User: The target is small ribosomal subunit protein uS19c: MGRSLKKGPFVADSLLRKVEKQNATEDKSVIKTWSRSSTILPMMIGHTIAVHNGKVHIPVFLTEQMVGHKLGEFAPTRTFRGHIKDKKGTR

The starting antibody Fv, with heavy (HC) and light (LC) chains each numbered sequentially, is: VH: QVQLVQSGAEVKKPGASVKVSCKASGYTLIGSYIHWVRQAPGQGLEWMGRIMYSDGQIKYAPRLQDRVTMTRDTSTSTVYMELSSLRSEDTAVYYCARWLVVGGKHSSVWGQGTTVTVSS VL: DVVMTQSPLSLPVTLGQPASISCKSSQSLTNDKGNNYLNWFQQRPGQSPRRLIYKGEPDHSGVPDRFSGSGSGTDFTLKISRVEAEDVGVYYCMQNLHDPYTFGQGTRLEIK

Predicted complex (target, then binder):
Amino acid sequence: MGRSLKKGPFVADSLLRKVEKQNATEDKSVIKTWSRSSTILPMMIGHTIAVHNGKVHIPVFLTEQMVGHKLGEFAPTRTFRGHIKDKKGTR
Amino acid sequence: QVQLVQSGAEVKKPGASVKVSCKASGYTLIGSYIHWVRQAPGQGLEWMGRIMYSDGQIKYAPRLQDRVTMTRDTSTSTVYMELSSLRSEDTAVYYCARWLVVGGKHSSVWGQGTTVTVSS
Amino acid sequence: DVVMTQSPLSLPVTLGQPASISCKSSQSLTNDKGNNYLNWFQQRPGQSPRRLIYKGEPDHSGVPDRFSGSGSGTDFTLKISRVEAEDVGVYYCMQNLHDPYTFGQGTRLEIK
């Protein structure tokens, strides 16, 4: 029973409750989640959410530029590119 | 910078109600609890309650819960505190405040305060 | 309600000297994870309060380095390493672990 509007963004209930609880006391503790499909909401900004990528939880510090994106976009799955230093042009 | 701008001073008679507004200037209150704190003349601070702007979840101080109502209007980025059945003891400066984590650090913003005077 | 007791209530200090304010709570302010839910506020004459310290850390609002907070459990201390003229005002501790949130009675810091 995730909290979402029928055509609005999805956020897992367990994630939402954890963020709301931390906002009550301004906790900075890392919040673990498996919900890669949850949308980053403005209320989450300033938190660090560790998103599971299939093997580990990747900590992601949430900024305003990330609002509207899904958490999974910032916790990529491991690939062979992790073994090679990538210098493809200027970033 | 984020500012909380409160409504102006009020003079009320005993038994009346007062409704104080607190508006975010140029910034959203999303992700924030807004707290209300009052200070009687020459006295310390008293926490009155908090409201979660996003979903309206409220906690009132038990001493005031029968007389205080907190609401928010998300279309105007405004929260309200209404105190009913006013007594002379309710004469105070009323503050709203936002406390939250920004950029990994604790951040607080306070309104300028609203003086409410209850006199016959 | 958690009772917050500050000492001293009046603190005259010579410019450039250190100052220390104690706050004791009637219940522990430390949660299961070791976080200390203790705030320090400063209220300069005629101004709104501002937060100096929360959970032992300076607030993002530009708190000078001379302010620091320490303590755990029921005993907490705000320290000012070198008092300046702008530090005149009333200092309040507040707990926000237990509902309702409660303040200490305040410590008035004055330059003598």

Expert: All structures and outcomes here are computed by a structure prediction model, not measured.

User: What does LC E57D do in the first trial?

Expert: It is disfavored by the calculation. This CDR-L2 swap shortens the side chain and keeps its charge. Neither version docks reliably in the model, so contacts cannot explain the difference.

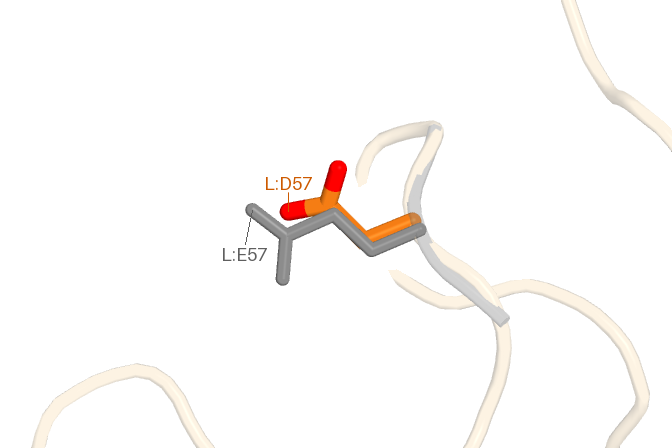
LC E57D, with the old binder overlaid on the new pose and no target residue nearby; close-ups show old side chains gray, new ones orange and target residues blue. The close-ups each come from a single predicted structure, whose polar contacts are dashed; only those that persist from model to model count as bonds in the text.

User: What about LC Y37A with LC Y54T?

Expert: The pair is inferior to the start by the score. It strips aromatic rings from CDR-L1 and the framework, but the placement remains uncertain and neither swap can be blamed individually.

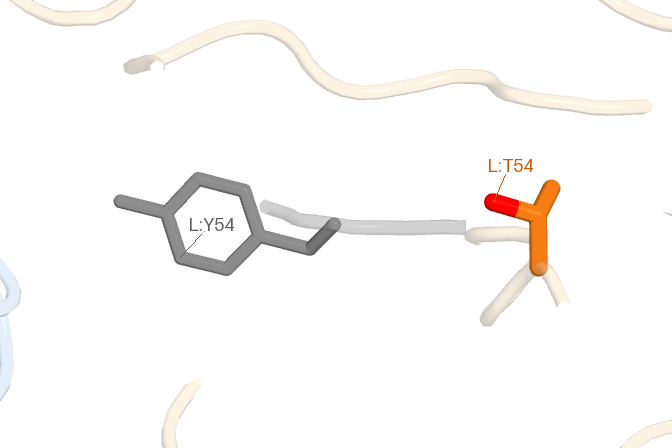
LC Y54T, overlaid on the new pose, with no target residue in range.

User: And HC I30K with HC K105D?

Expert: These are predicted to destabilize the complex. CDR-H1 trades a hydrophobic residue for a positive one, while a CDR-H3 charge is reversed. Without a dependable pose, the cause stays open.

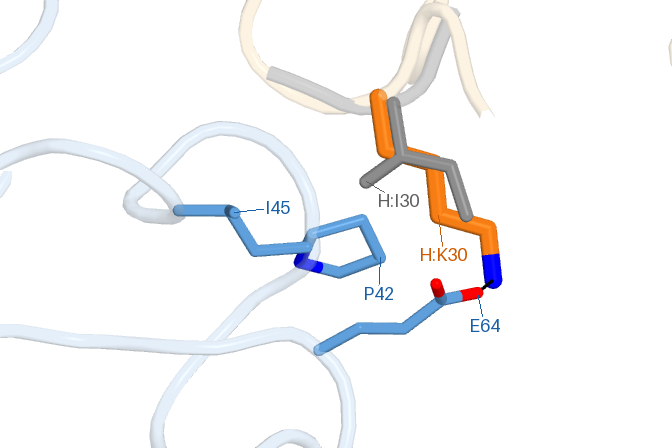
HC I30K, overlaid on the new pose, with target P42, I45 and E64.

User: How does LC Y54H fare?

Expert: The calculation disfavors it, so the start remains the current lead. Histidine puts a smaller, more polar ring at this framework position, but there are no trustworthy contacts to compare.

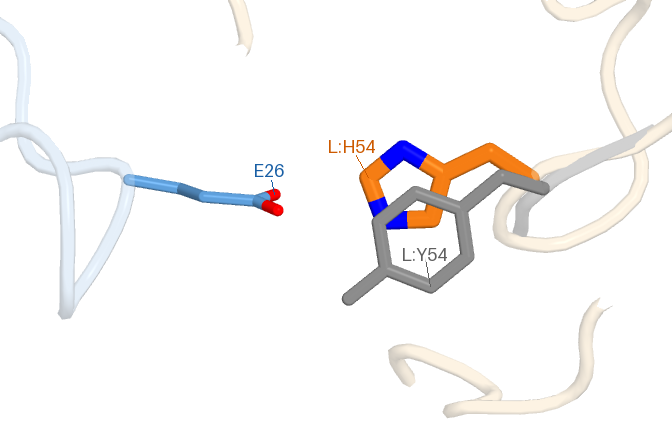
LC Y54H, overlaid on the new pose, near target E26.

User: What happens with LC N35E and LC Y54R?

Expert: The pair ties with the start by the score and is not kept. Where the pose was undefined, LC R54 now lies against target D27 and forms a salt bridge with it, while LC E35 in CDR-L1 grazes target K21. A plausible charge pair does not guarantee a predicted gain.

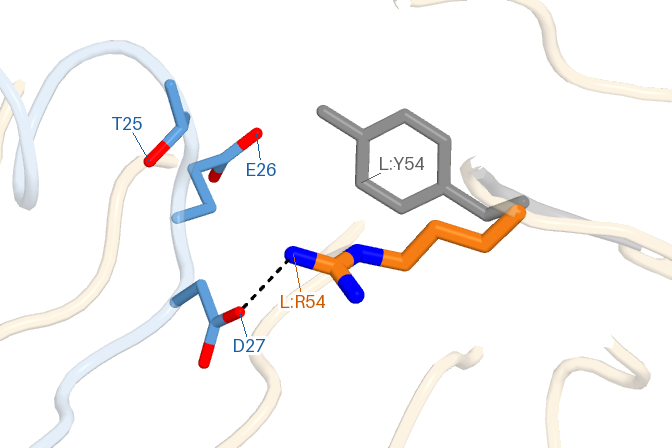
LC Y54R, overlaid on the new pose, with target T25, E26 and D27.

User: What does HC L100T do?

Expert: It is far superior by the score and becomes the current lead. The leucine version has no reliable placement, whereas this one docks with HC T100, in CDR-H3, just brushing target E26. So faint a contact hardly explains the gain. The smaller, polar, beta-branched residue may instead let the loop settle against the target.

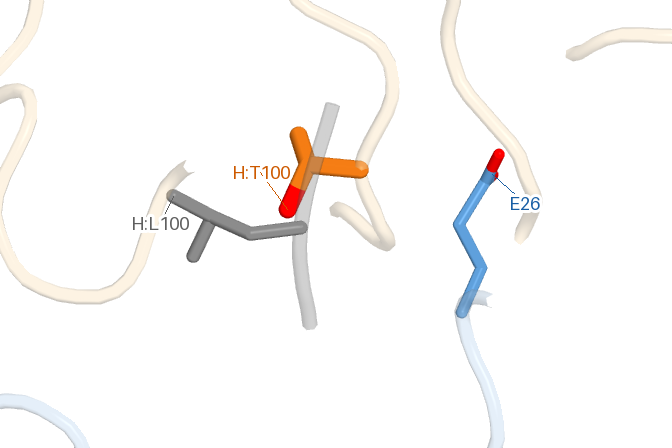
HC L100T beside target E26.

User: And HC T100K?

Expert: Lysine is disfavored by the calculation, so threonine stays. The light touch on target E26 gives way to packing against target N23, and the pose shifts. HC V101 and HC G104 gain backbone hydrogen bonds to target N23 and K28, respectively, but HC I30 leaves target P42, and HC Y33 and HC M52 leave target N23. The new bonds apparently do not repay the lost packing.

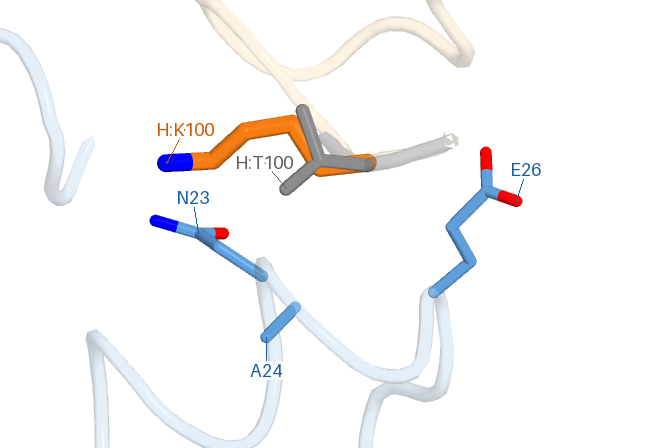
HC T100K, overlaid on the new pose, with target N23, A24 and E26.

User: What about HC H106K?

Expert: It is predicted to destabilize the complex greatly. The CDR-H3 histidine rests against target E26 and hydrogen-bonds to it, while lysine finds no lasting contact. Packing of HC Q57 on target E20 and HC V101 on target K28 also disappears. The glutamate seems to need the ring's shape and bonding geometry more than another positive charge.

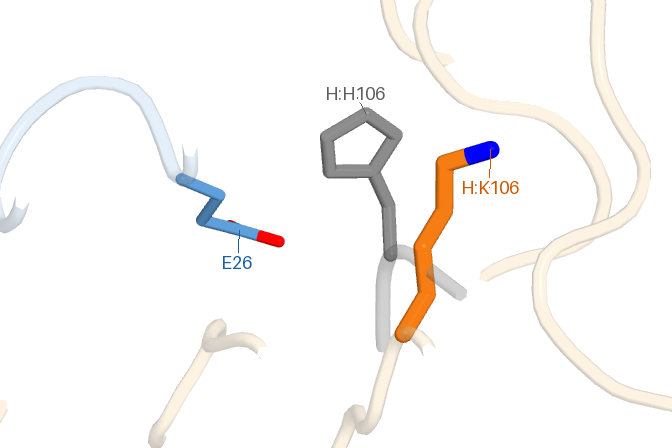
HC H106K beside target E26.

User: How does HC R50K turn out?

Expert: By the score, it is far inferior. The CDR-H2 arginine only skims target A24, and lysine holds no steady contact. The binder shifts, bringing HC T100 and HC V101 onto target N23 while HC I30, Y33 and M52 lose packing. Arginine's broad guanidinium group may help organize the surrounding site.

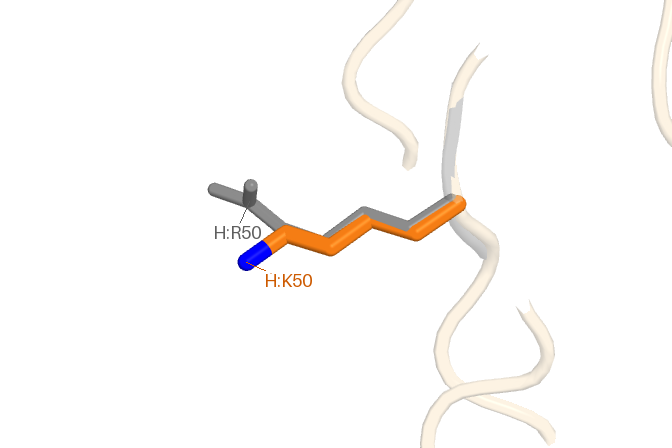
HC R50K, overlaid on the new pose, with no target residue close enough to draw.

User: What comes of HC D55G with HC V101S?

Expert: The calculation disfavors the combination. Glycine removes a CDR-H2 negative charge near target E20 but makes no stable contact itself. In CDR-H3, valine's packing against target E26 and K28 dwindles to a light touch with serine. That loss may outweigh any relief of repulsion, though this trial cannot separate the two.

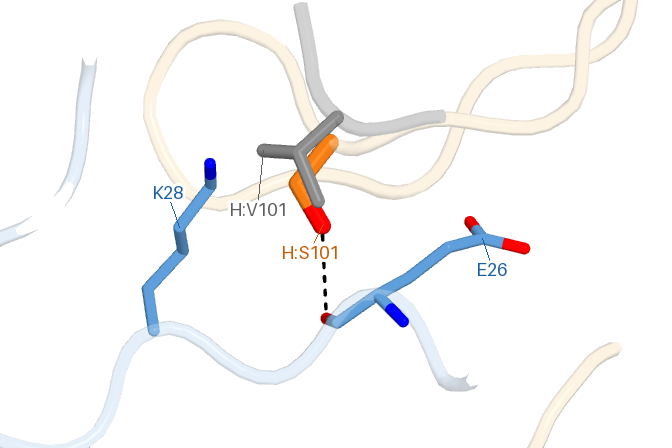
HC V101S with target E26 and K28.

User: And HC I30W?

Expert: It is strongly disfavored by the calculation. Isoleucine in CDR-H1 sits against target P42, and with tryptophan the model no longer places the binder reliably. The large ring is probably too bulky for that spot.

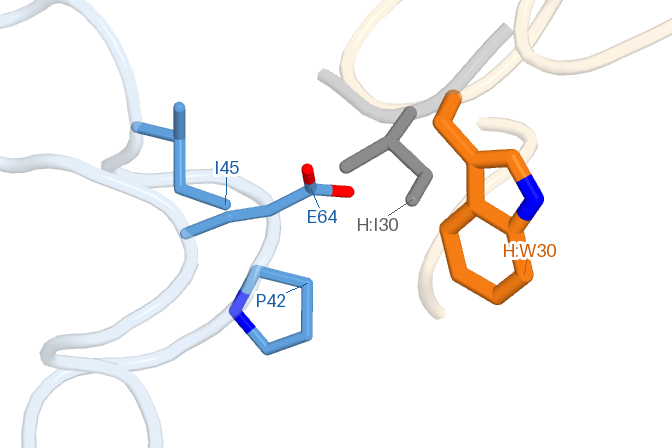
HC I30W, with the variant laid onto the earlier pose, near target P42, I45 and E64.

User: What about HC S107T with LC L97D?

Expert: Predicted stability is about unchanged, and neither swap is carried forward. Serine and threonine in CDR-H3 both just reach target E26. In CDR-L3, aspartate keeps the backbone hydrogen bond to target K21 and adds a salt bridge, while HC D55 is no longer close to target E20. The cost of taking charged groups out of water may cancel the benefit.

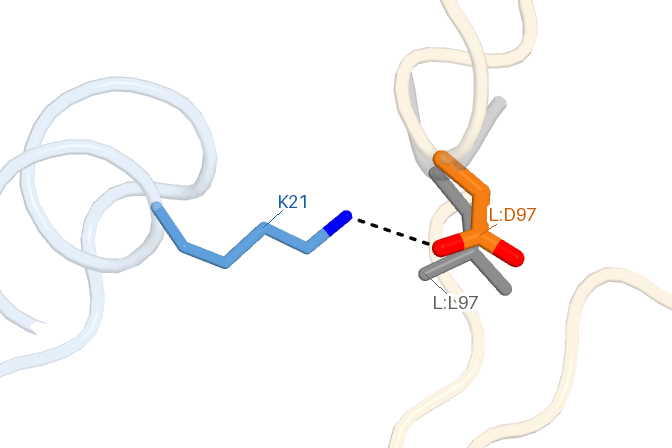
LC L97D beside target K21.

User: How do HC I30L and HC M52L fare together?

Expert: They are far inferior to the current lead by the score. HC I30 packs against target P42, and HC M52 in CDR-H2 against target N23 and M43. In the shifted pose, HC L30 merely grazes target E20 and M43, and HC L52 target K21 and A24. New hydrogen bonds reach the backbone of target N23 and A24, but HC Y33 and HC Q57 lose packing. Shape seems to matter beyond hydrophobicity at one or both positions.

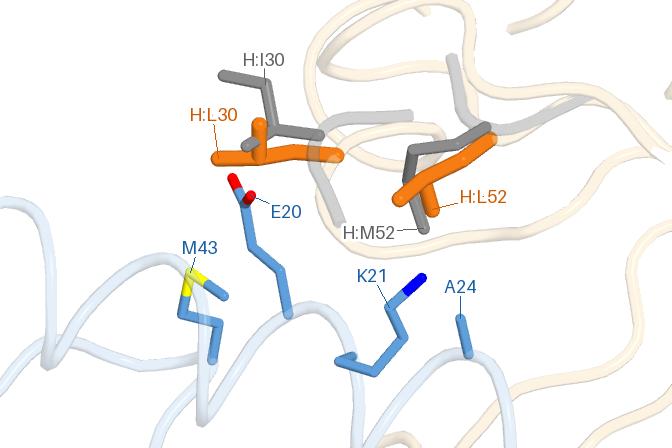
HC M52L and HC I30L, overlaid on the new pose, with target E20, K21, A24 and M43.

User: What does HC Y33F do?

Expert: This swap is predicted to destabilize the complex substantially. The CDR-H1 tyrosine covers target N23 and A24, whereas phenylalanine meets target A24 and T25 in a different pose. Only a hydroxyl is removed, suggesting that it helps set the orientation, though the contacts do not show how.

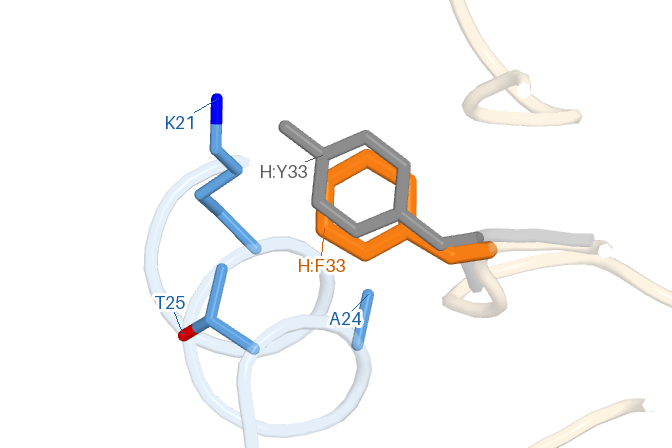
HC Y33F, overlaid on the new pose, with target K21, A24 and T25.

User: And HC V101A?

Expert: The calculation disfavors it heavily. Alanine retains packing on target E26 and gains a backbone-to-backbone hydrogen bond with target N23, but gives up valine's packing on target K28. HC I30 also loses target P42, and HC M52 loses target M43. Valine's branches probably brace the loop against the hydrocarbon stems of the charged target residues, which also fits the earlier trial with serine.

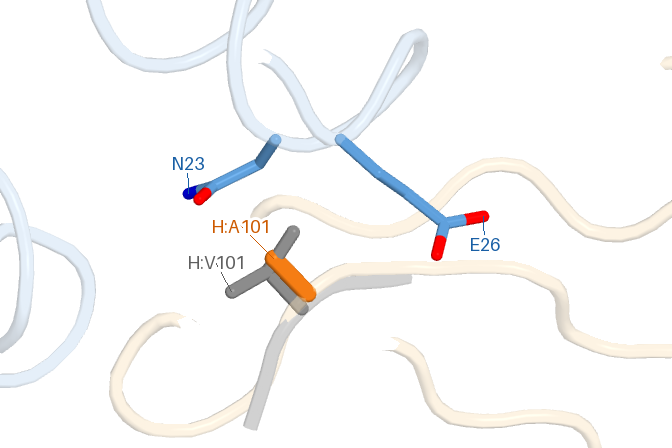
HC V101A, overlaid on the new pose, with target N23 and E26.

User: What happens with HC D55E?

Expert: It is predicted to stabilize the complex and becomes the current lead. Aspartate in CDR-H2 sits near the like charge of target E20. Glutamate instead lies along target L41, P42 and M43 and hydrogen-bonds to the M43 backbone, while HC S54 gains packing on target P42. The extra methylene apparently gives the carboxylate enough reach to exchange a repulsive neighbor for a bonding partner.

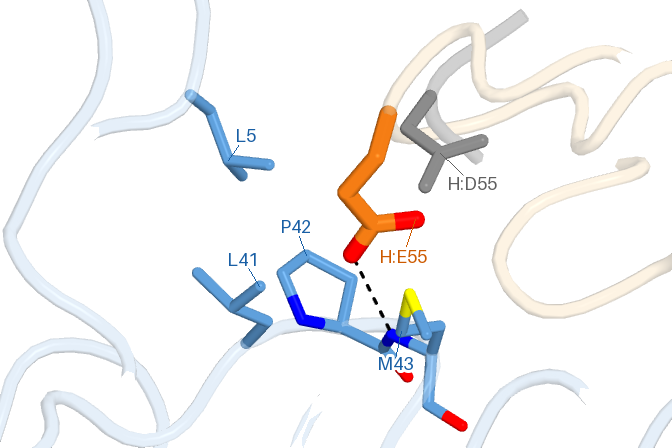
HC D55E with target L5, L41, P42 and M43.

User: What about HC Q57L with LC Y101F?

Expert: The pair is favored by the calculation and takes over as the current lead. In CDR-H2, glutamine packs against target E20, while leucine also reaches target R3, L16 and M43, a surface with nonpolar parts that plausibly suit it. In CDR-L3, phenylalanine loses tyrosine's hydrogen bond to the target A24 backbone and packs against that residue, while LC N96 now bonds to its backbone. Neither swap can take the credit alone.

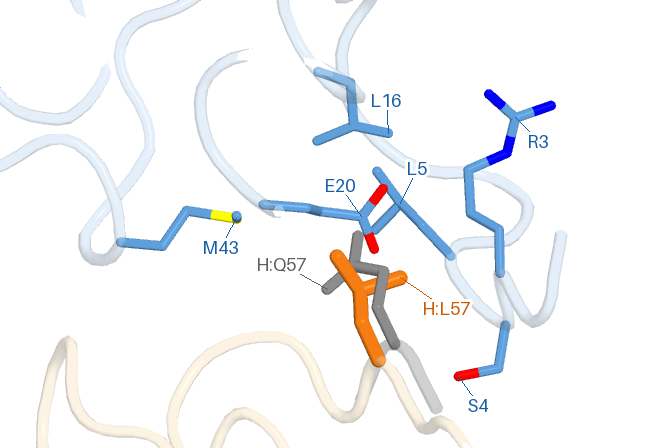
HC Q57L with target R3, S4, L5, L16, E20 and M43.

User: Which design is best overall?

Expert: The design carrying HC D55E, HC Q57L, HC L100T and LC Y101F is far superior to the start by the score, and its interface is confidently predicted. Its sequence is: VH: QVQLVQSGAEVKKPGASVKVSCKASGYTLIGSYIHWVRQAPGQGLEWMGRIMYSEGLIKYAPRLQDRVTMTRDTSTSTVYMELSSLRSEDTAVYYCARWTVVGGKHSSVWGQGTTVTVSS VL: DVVMTQSPLSLPVTLGQPASISCKSSQSLTNDKGNNYLNWFQQRPGQSPRRLIYKGEPDHSGVPDRFSGSGSGTDFTLKISRVEAEDVGVYYCMQNLHDPFTFGQGTRLEIK

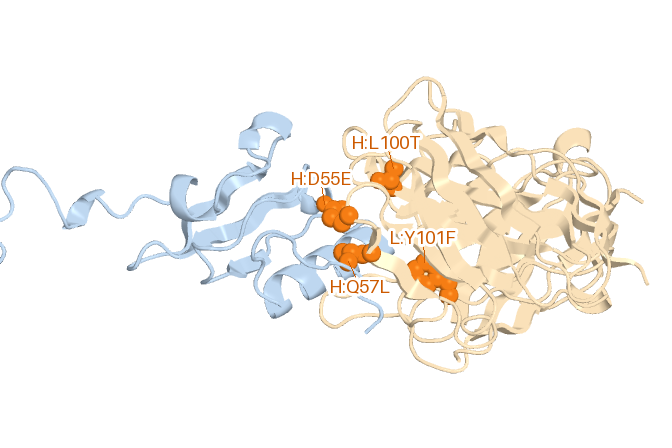
The whole final complex, with the target pale blue, the binder pale orange and side chains that differ from the start as orange spheres.

User: What does this target want from a binder?

Expert: The predictions favor a close fit around target K21 through K28, where a helix runs into a loop. Target N23 and A24 take packing from HC Y33, with HC M52 on the former and HC R50 and LC F101 on the latter. LC N96 and the LC L97 backbone add hydrogen bonds, and LC Y37 and LC Y54 lay their rings against target T25. Acidic target E26 pairs with HC H106 and LC R51, and target D27 with LC Y37 and LC K55. In CDR-H3, the calculation prefers threonine over leucine or lysine at HC 100, and valine at HC 101 against target E26 and K28.

Around target L16 and L41 through M43, the predictions favor nonpolar packing from HC M52 and HC L57, small HC S54 against target P42, and glutamate at HC 55, long enough to reach the target backbone.

They argue against lysine at HC 50 or HC 106, tryptophan at HC 30, shrinking HC V101, removing the HC Y33 hydroxyl, and placing leucine at both HC 30 and HC 52. Even conservative swaps can move the modelled pose, and an added hydrogen bond is not favored here when it costs established packing.